Target, a nucleotidyltransferase from Bacteria candidate phyla: MNNALESITDDFNKALNRLSEALELAPTRIHKDATIQRFEFCFELSWKTIKLFLNNQGIECKSPRDCFRRAADYGLIDNPARWFDFLDARNLIAHTYNIKTADKIYKKAAIFRKNAQKLLNELKEQ

Starting binder, a nanobody (VHH): QVQLVESGGGLVQAGGSLRLSCAASGSLANVDVAGWYRQAPGKQRELVAAINRNGDIEYADSVKGRFTLSRDNAKNTVYLQMNSLKPEDTAVYYCNVLRYPNYWGQGTQVTVSS

The two are predicted to dock like this:
């Protein structure tokens, strides 16, 4: 693992820890908003880490959706459709943030945490 | 590294008041959420009150109107004013600060007698 990949993987690990800590607290509006902010940041790091990893293997991907597809082909993730759902949740933050969408995003962030931990573990084994 | 020290707990009769303090040993700058949880014997820890970076405040329904949360950033301290106390408010009260890492105080006992 080169220095750039090691650095972004460390950042991804830290972001995932921060998301996990927020998810352990009471699921009230204030805590859900804090969790969603951490989900957004952690999600961005997840696909950018995949992108850099795949690039080091000679595989280029130019969008989150393309990167998840190629990651599945490579064996980094086992269900790209679930990662497309995480992308949809991330896009709701940018375009349609309200109480109903916040609750939906919060639920996806909890599912995302488990899947992101599995990805991080797989990246460390490579 | 932030240490949180709670004070102000004790024994009080129903209808009485207490003021809890949570003093941080370090800066509370960039704290996402600060507040108080409580845990009664045999029960799960529950949120009492929380304040975010913007100053928005939430209360548990059971304490709304009786408890007031406030924050003094200059003193790195969070306060919980507890009025009209009831026996069901008896619990260990824990200060919580959500940042990296998430910090908890050691707890202060509040006991409300009939």
């Amino acid at each position: 693992m080169n220095n750039a990949l090691e650095s972004i993987t460390d950042d991804f690990n830290k972001a995932l820890n921060r998301l996990s800590e927020a998810l352990e607290l009471a699921p009230t509006r204030i805590h859900k908003d804090a969790t969603i902010q951490r989900f957004e940041f952690c999600f961005e790091l997840s696909w950018k880490t995949i992108k850099l990893f795949l690039n080091n293997q000679g595989i280029e991907c130019k969008s989150p959706r393309d990167c998840f597809r190629r990651a599945a082909d490579y064996g980094l993730i086992d269900n790209p459709a679930r990662w497309f759902d995480f992308l949809d949740a991330r896009n709701l933050i940018a375009h349609t943030y309200n109480i109903k969408t916040a609750d939906k995003i919060y639920k996806k962030a909890a599912i995302f945490r488990k899947n992101a931990q599995k990805l991080l573990n797989e990246l460390k084994e490579q | 590294q932030v240490q949180l020290v709670e004070s102000g707990g004790g024994l009080v009769q129903a209808g009485g008041s207490l003021r809890l303090s949570c003093a941080a040993s370090g800066s509370l700058a960039n704290v996402d959420v600060a507040g108080w949880y409580r845990q009664a014997p045999g029960k799960q820890r529950e949120l009492v009150a929380a304040i975010n970076r913007n100053g928005d405040i939430e209360y548990a329904d059971s304490v709304k109107g009786r408890f007031t949360l406030s924050r003094d950033n200059a003193k790195n301290t969070v306060y919980l004013q507890m009025n009209s106390l009831k026996p069901e408010d008896t619990a260990v009260y824990y200060c919580n600060v959500l940042r990296y890492p998430n910090y908890w105080g050691q707890g202060t006992q509040v006991t409300v007698s009939s």

Numbering is sequential along each chain rather than antibody-specific. The site is a mostly helical surface of the target. The binder's CDR3 lies against target N17, R18, E21, A22, L25 and R38, while CDR1 reaches target I30, H31 and R38, and CDR2 meets target T28 to I30. Binder framework residues Y37, L47 and W104 cover target L25, A26, T28 and H31.

All structures, and all verdicts on whether binding rises, falls or holds, are computed rather than measured. Each trial applies swaps to the baseline, the best binder so far.

## Trial 1

D32I/P101D replaces a CDR1 aspartate salt-bridged to target R38 and a CDR3 proline that grazes target E21. The variant is predicted to bind far worse, has no reliable pose, and is dropped. Isoleucine cannot pair with arginine, and the new aspartate may repel target E21.

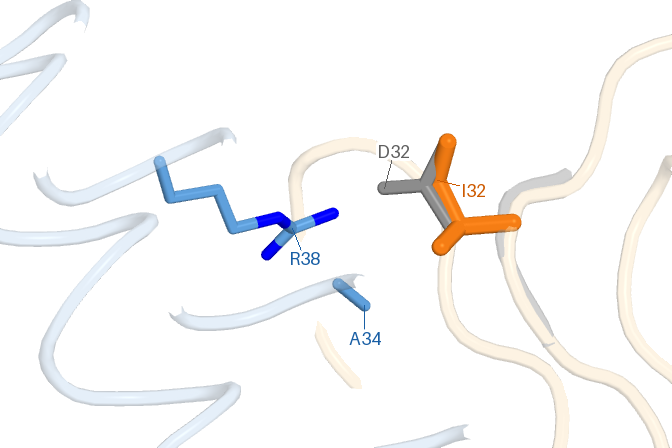
D32I near target A34 and R38, overlaid on the baseline pose, with the old side chain gray, the new one orange and target residues blue. Throughout, dashed lines are the polar contacts of just the one model drawn; some don't hold up in repeat predictions, and the text doesn't count them.

## Trial 2

In E58D/L98F, the CDR2 glutamate hydrogen-bonds to target T28 and the backbone of R29 and I30, and the CDR3 leucine rests against target A22, L25 and R38. Predicted binding is much weaker, so the baseline stays. No pose is trustworthy, but aspartate may fall short of its partners, and phenylalanine may crowd the helices.

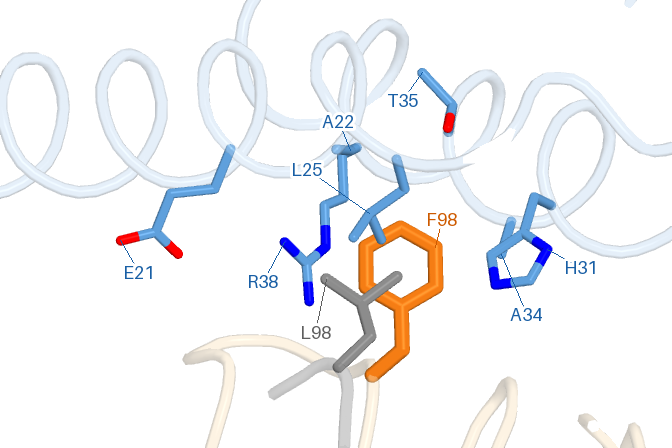
L98F among target A22, L25, H31 and R38.

## Trial 3

N52G/N102L removes two asparagines, one in CDR2 against target I30, the other in CDR3 contacting target E21 and hydrogen-bonding to it through the backbone. This variant is predicted to bind better and becomes the baseline. Binder L102 keeps that bond and adds target L25, G52 scarcely reaches target I30, and the binder's R99 backbone now bonds to target R38. Leucine meeting leucine is a plausible gain, though neither swap is isolated.

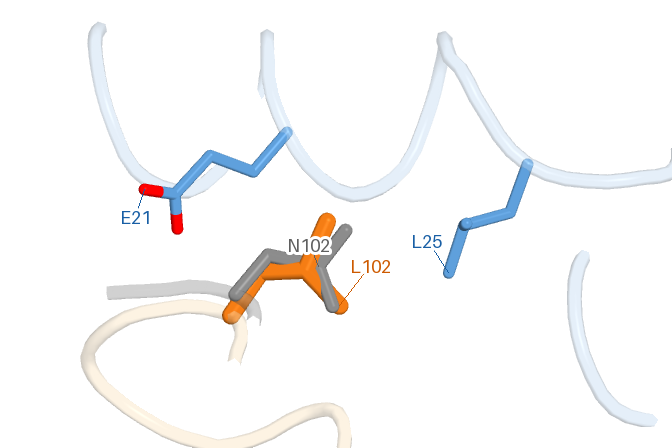
N102L beside target E21 and L25.

## Trial 4

D32R/L98Q alters the aspartate paired with target R38 and the leucine lying against target A22, L25 and R38. Predicted binding is far weaker, no convincing pose emerges, and both swaps are discarded. Charge reversal probably repels target R38, while glutamine brings a polar amide into a largely nonpolar spot.

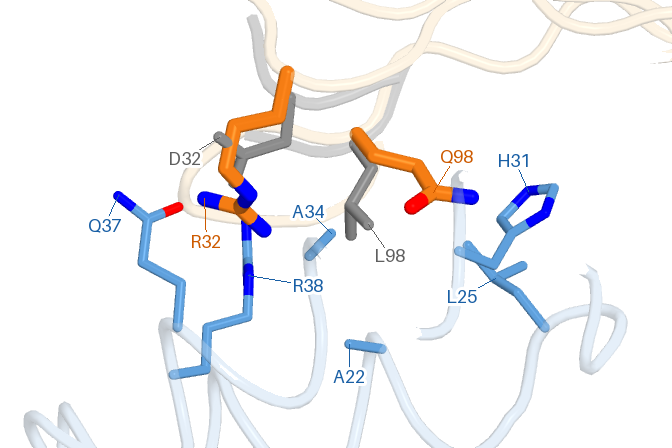
D32R/L98Q near target A22, L25 and R38, overlaid on the baseline pose.

## Trial 5

G52S/L98P changes the glycine at the edge of target I30 and, again, the leucine between target A22, L25 and R38. The pair is predicted to bind much worse and is not kept. Its placement is uncertain, but proline could both distort the base of CDR3 and leave leucine's space unfilled.

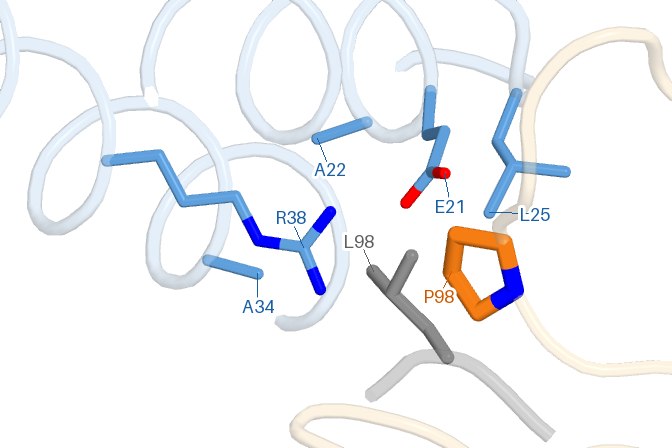
L98P among target A22, L25 and R38.

## Trial 6

E58Q/Y100L replaces the glutamate bonded to target T28, R29 and I30, and a CDR3 tyrosine now leaning on target R18 and R38. Predicted binding is essentially unchanged, and the baseline stands. Binder Q58 touches only target T28, without the hydrogen bonds, and L100 keeps only target R18. Binder D56 gains target I30, while L47 loses target H31. The glutamate's bonds and the tyrosine ring therefore seem dispensable here.

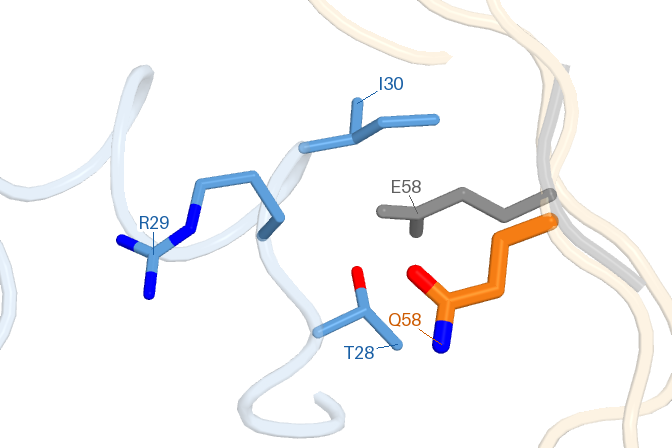
E58Q beside target T28, R29 and I30.

## Trial 7

I51V/P101R involves two residues with only glancing contacts, the CDR2 isoleucine with target I30 and the proline with target E21. The variant is predicted to bind far better, and both swaps enter the baseline. Binder R101 lies against target E21 and forms a salt bridge with it, while V51 remains marginal. The binder's Y100 backbone gains a bond to target R18, although L98 loses target L25. The new charge pair and a freer loop are likely contributors.

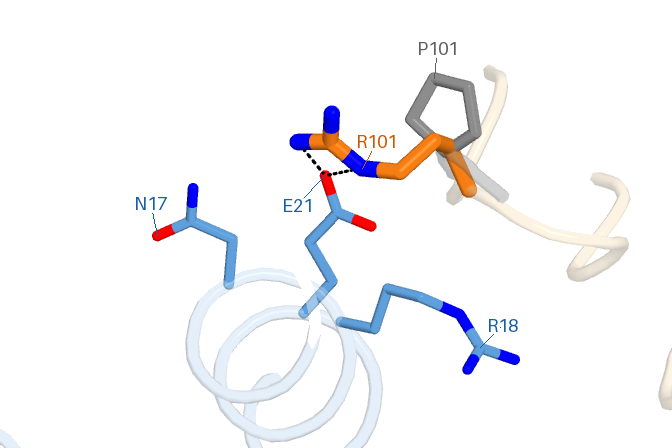
P101R near target N17, R18 and E21.

## Trial 8

D32V/E58M removes two acids, the partner of target R38 and the one bonded to target T28, R29 and I30. Predicted binding is much weaker, and the variant is set aside. Binder V32 merely brushes target A34, and M58 touches target T28. Binder Y37 loses its bond to target H31, the Y100 backbone switches from target R18 to R38, and R101 sits near the like-charged target R18. Since trial 6 tolerates losing the bonds at binder position 58, the missing D32 salt bridge is the likelier cause.

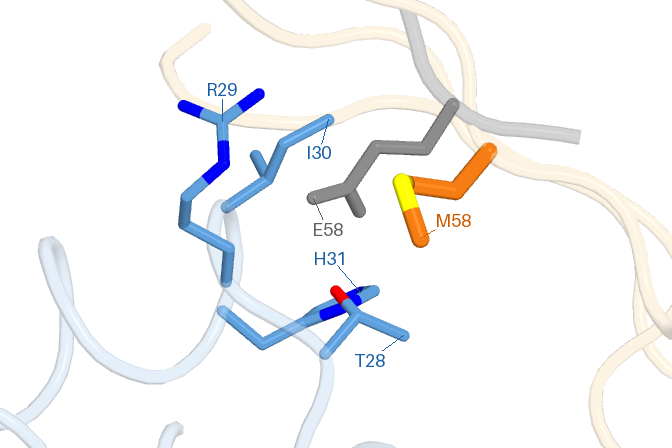
E58M beside target T28, R29, I30 and H31.

## Trial 9

L98Y/L102D exchanges two leucines, the first against target R38, the second against target E21 and L25. The result is predicted to bind far worse, cannot be placed with confidence, and is dropped. Tyrosine may be too bulky, and aspartate would put a negative charge beside target E21.

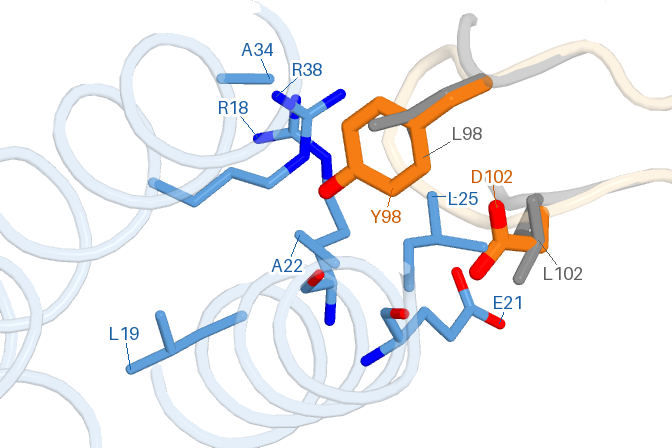
L98Y/L102D near target E21, L25 and R38, overlaid on the baseline pose.

## Trial 10

L98R/R101L replaces the leucine touching target R38 and the arginine paired with target E21. Predicted binding is far weaker, leaving the baseline in place. There is no dependable pose, but binder R98 would probably repel target R38, and leucine cannot keep the salt bridge.

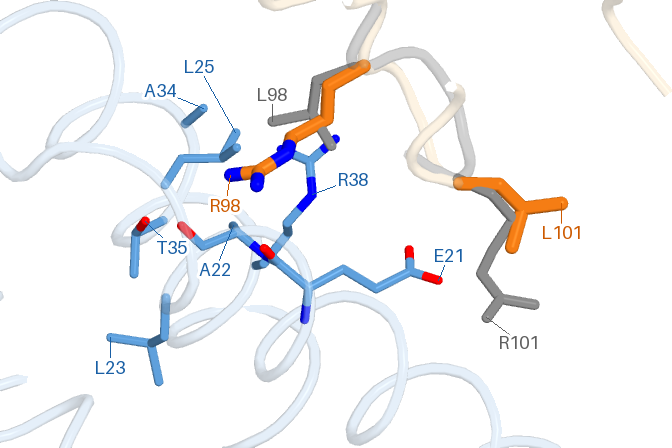
L98R/R101L near target E21, L25 and R38, overlaid on the baseline pose.

## Trial 11

R99A/R101W takes out two CDR3 arginines, one bonded through its backbone to target R38, the other salt-bridged to target E21. Predicted binding is stronger, and this becomes the baseline. Binder A99 preserves the backbone bond, and W101 spreads across target K14, N17 and R18. Binder D32 adds target A34, and L98 regains target L25. The broad indole may more than replace the salt bridge, and shedding positive charge near target R18 and R38 may also help.

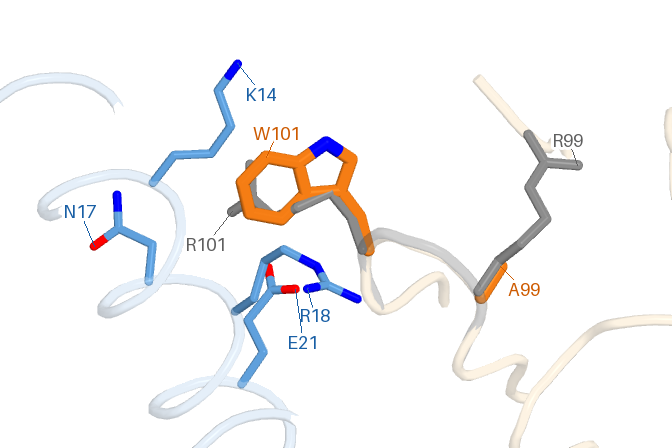
R99A/R101W with target K14, N17, R18 and E21.

## Trial 12

D32Y/V33I alters neighbors in CDR1: the aspartate contacts target A34 and R38, and the valine sits on target I30 and H31. The variant is predicted to bind much worse and is not retained. Binder Y32 only skims target Q37, and I33 hardly reaches target I30 and D33. Losing the salt bridge while adding bulk may displace the loop.

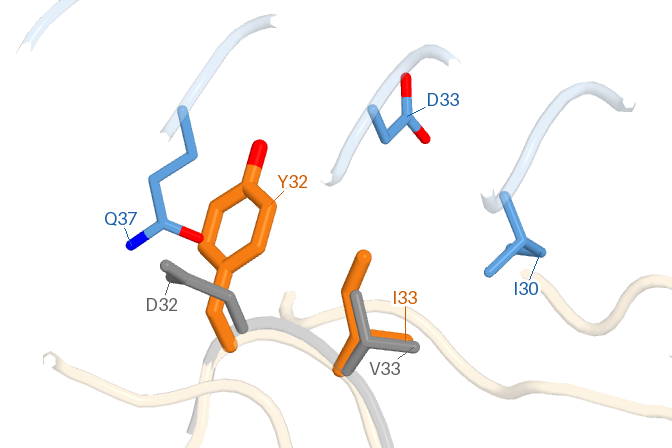
D32Y/V33I near target I30, D33 and Q37, with the old binder overlaid on the new pose.

## Trial 13

D56E/L98R changes a CDR2 aspartate at the fringe of target I30 and the leucine against target L25 and R38. Predicted binding is far weaker, without a credible pose, so the baseline holds. As in trial 10, an arginine wedged beside target R38 is the likelier problem.

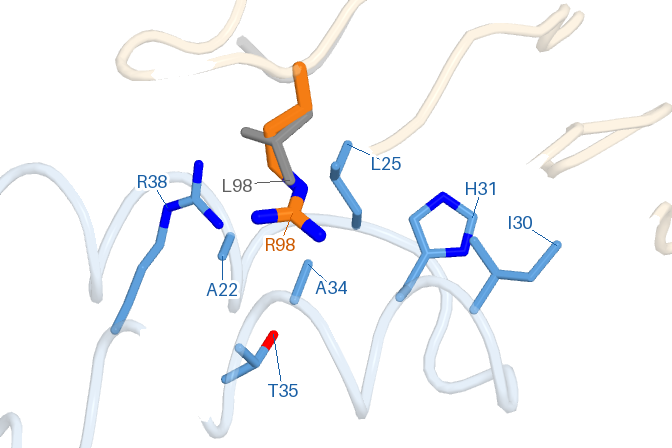
L98R near target A22, L25 and R38, overlaid on the baseline pose.

## Trial 14

W101P/L102N restores two starting residues, replacing the tryptophan on target K14, N17 and R18 and the leucine on target E21 and L25. This combination is predicted to bind worse and is discarded. Binder P101 just grazes target E21, N102 keeps its backbone bond but misses target L25, and Y100 loses its bond to target R18. New contacts from binder L98 to target A22 and from Y100 to target R38 apparently do not compensate.

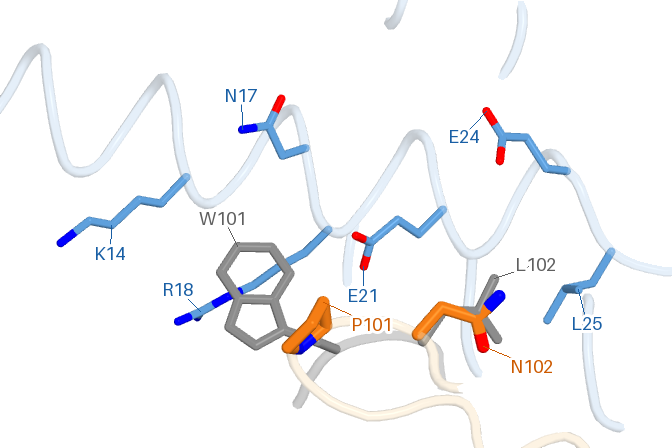
W101P/L102N with target K14, N17, R18, E21 and L25.

## Trial 15

V33I/G52N enlarges the valine on target I30 and H31 and the glycine bordering target I30. Predicted binding stays about level, and the baseline is retained. Binder I33 additionally reaches target A34, which D32 gives up, and N52 again touches target I30. This tolerance points toward N102L as the useful swap in trial 3 and D32Y as the harmful one in trial 12.

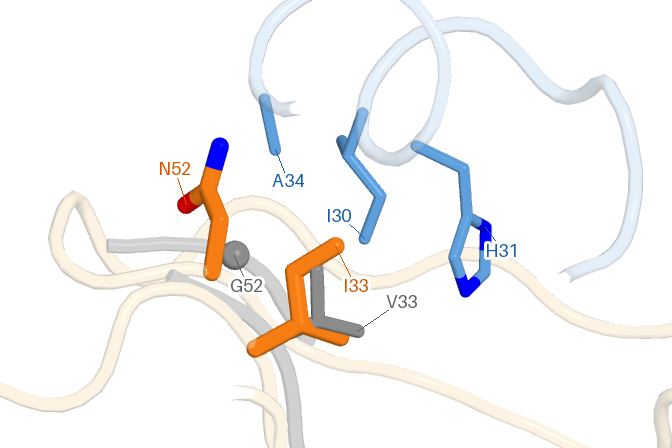
V33I/G52N beside target I30, H31 and A34.

## Trial 16

D32W/Y100Q replaces the aspartate at target A34 and R38 and the tyrosine resting on, and backbone-bonded to, target R18. The variant is predicted to bind far worse and is dropped. Binder W32 covers target A34 and Q37, while Q100 keeps only the backbone bond. The added ring contact probably cannot make up for the lost salt bridge.

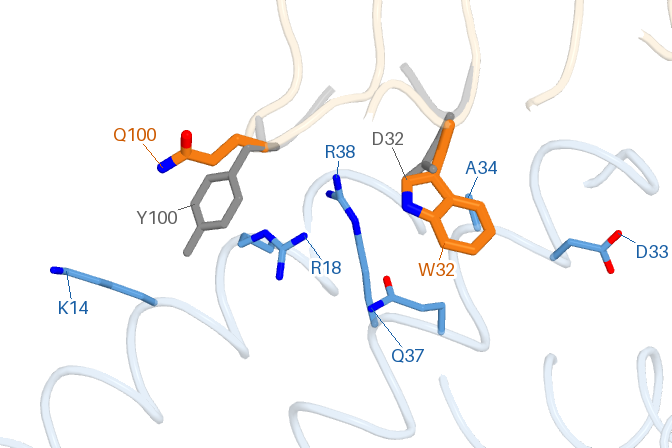
D32W/Y100Q near target R18, A34, Q37 and R38.

## Trial 17

D56I/L102V changes the aspartate just short of target I30 and the leucine on target E21 and L25. Predicted binding is comparable, so neither swap is adopted. Binder I56 now rests on target I30, V102 keeps the leucine's contacts and backbone bond, and Y37 loses contact with target L25. A smaller aliphatic residue appears sufficient at binder position 102.

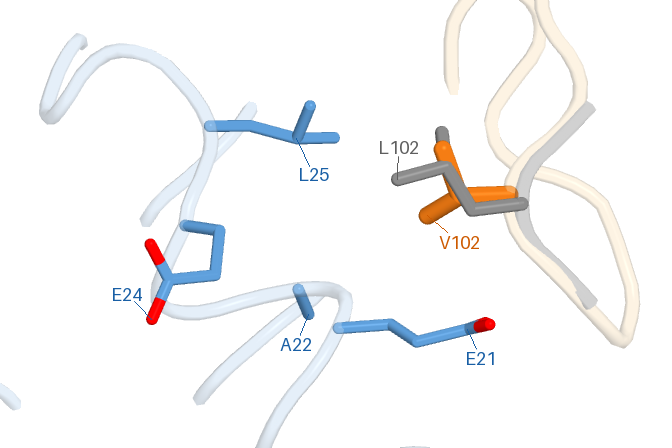
L102V beside target E21 and L25.

## Resulting design

The best design comes from trial 11 and carries I51V/N52G/R99A/P101W/N102L. Its modelled interface is confident, and it is predicted to bind far better than the starting nanobody.

Final sequence: QVQLVESGGGLVQAGGSLRLSCAASGSLANVDVAGWYRQAPGKQRELVAAVGRNGDIEYADSVKGRFTLSRDNAKNTVYLQMNSLKPEDTAVYYCNVLAYWLYWGQGTQVTVSS

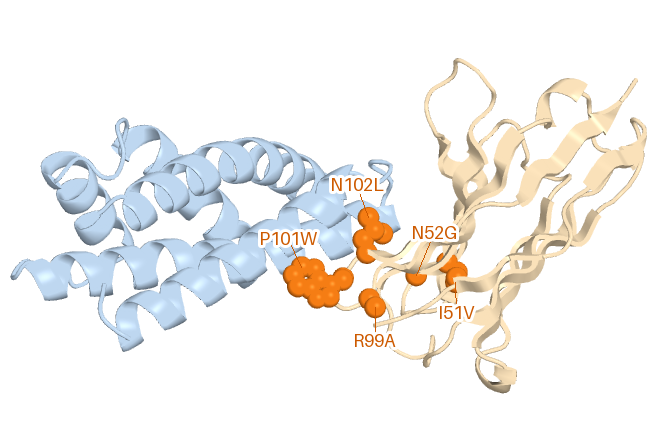
The final complex, with the target pale blue, the binder pale orange and side chains that differ from the start as orange spheres.

The predictions favor aspartate at binder position 32, paired with target R38, and leucine at 98, fitted between target L25 and R38. Every variant altering either has much weaker predicted binding, although each also carries a second swap.

Further along CDR3, they favor a large side chain at 101, either arginine for target E21 or, in the best design, tryptophan across target K14, N17 and R18. Leucine or valine at 102 covers target L25. Binder positions 99, 100 and 102 supply backbone hydrogen bonds to target R38, R18 and E21, respectively, and alanine suffices at 99.

Valine or isoleucine at binder position 33 suits target I30 and H31, while CDR2 positions 52, 56 and 58 allow some variation. Framework Y37, L47 and W104 cover target L25, A26 and H31 but remain untested. The predictions disfavor nonpolar or positive residues at 32, aromatic, polar, charged or proline residues at 98, and probably acids beside target E21.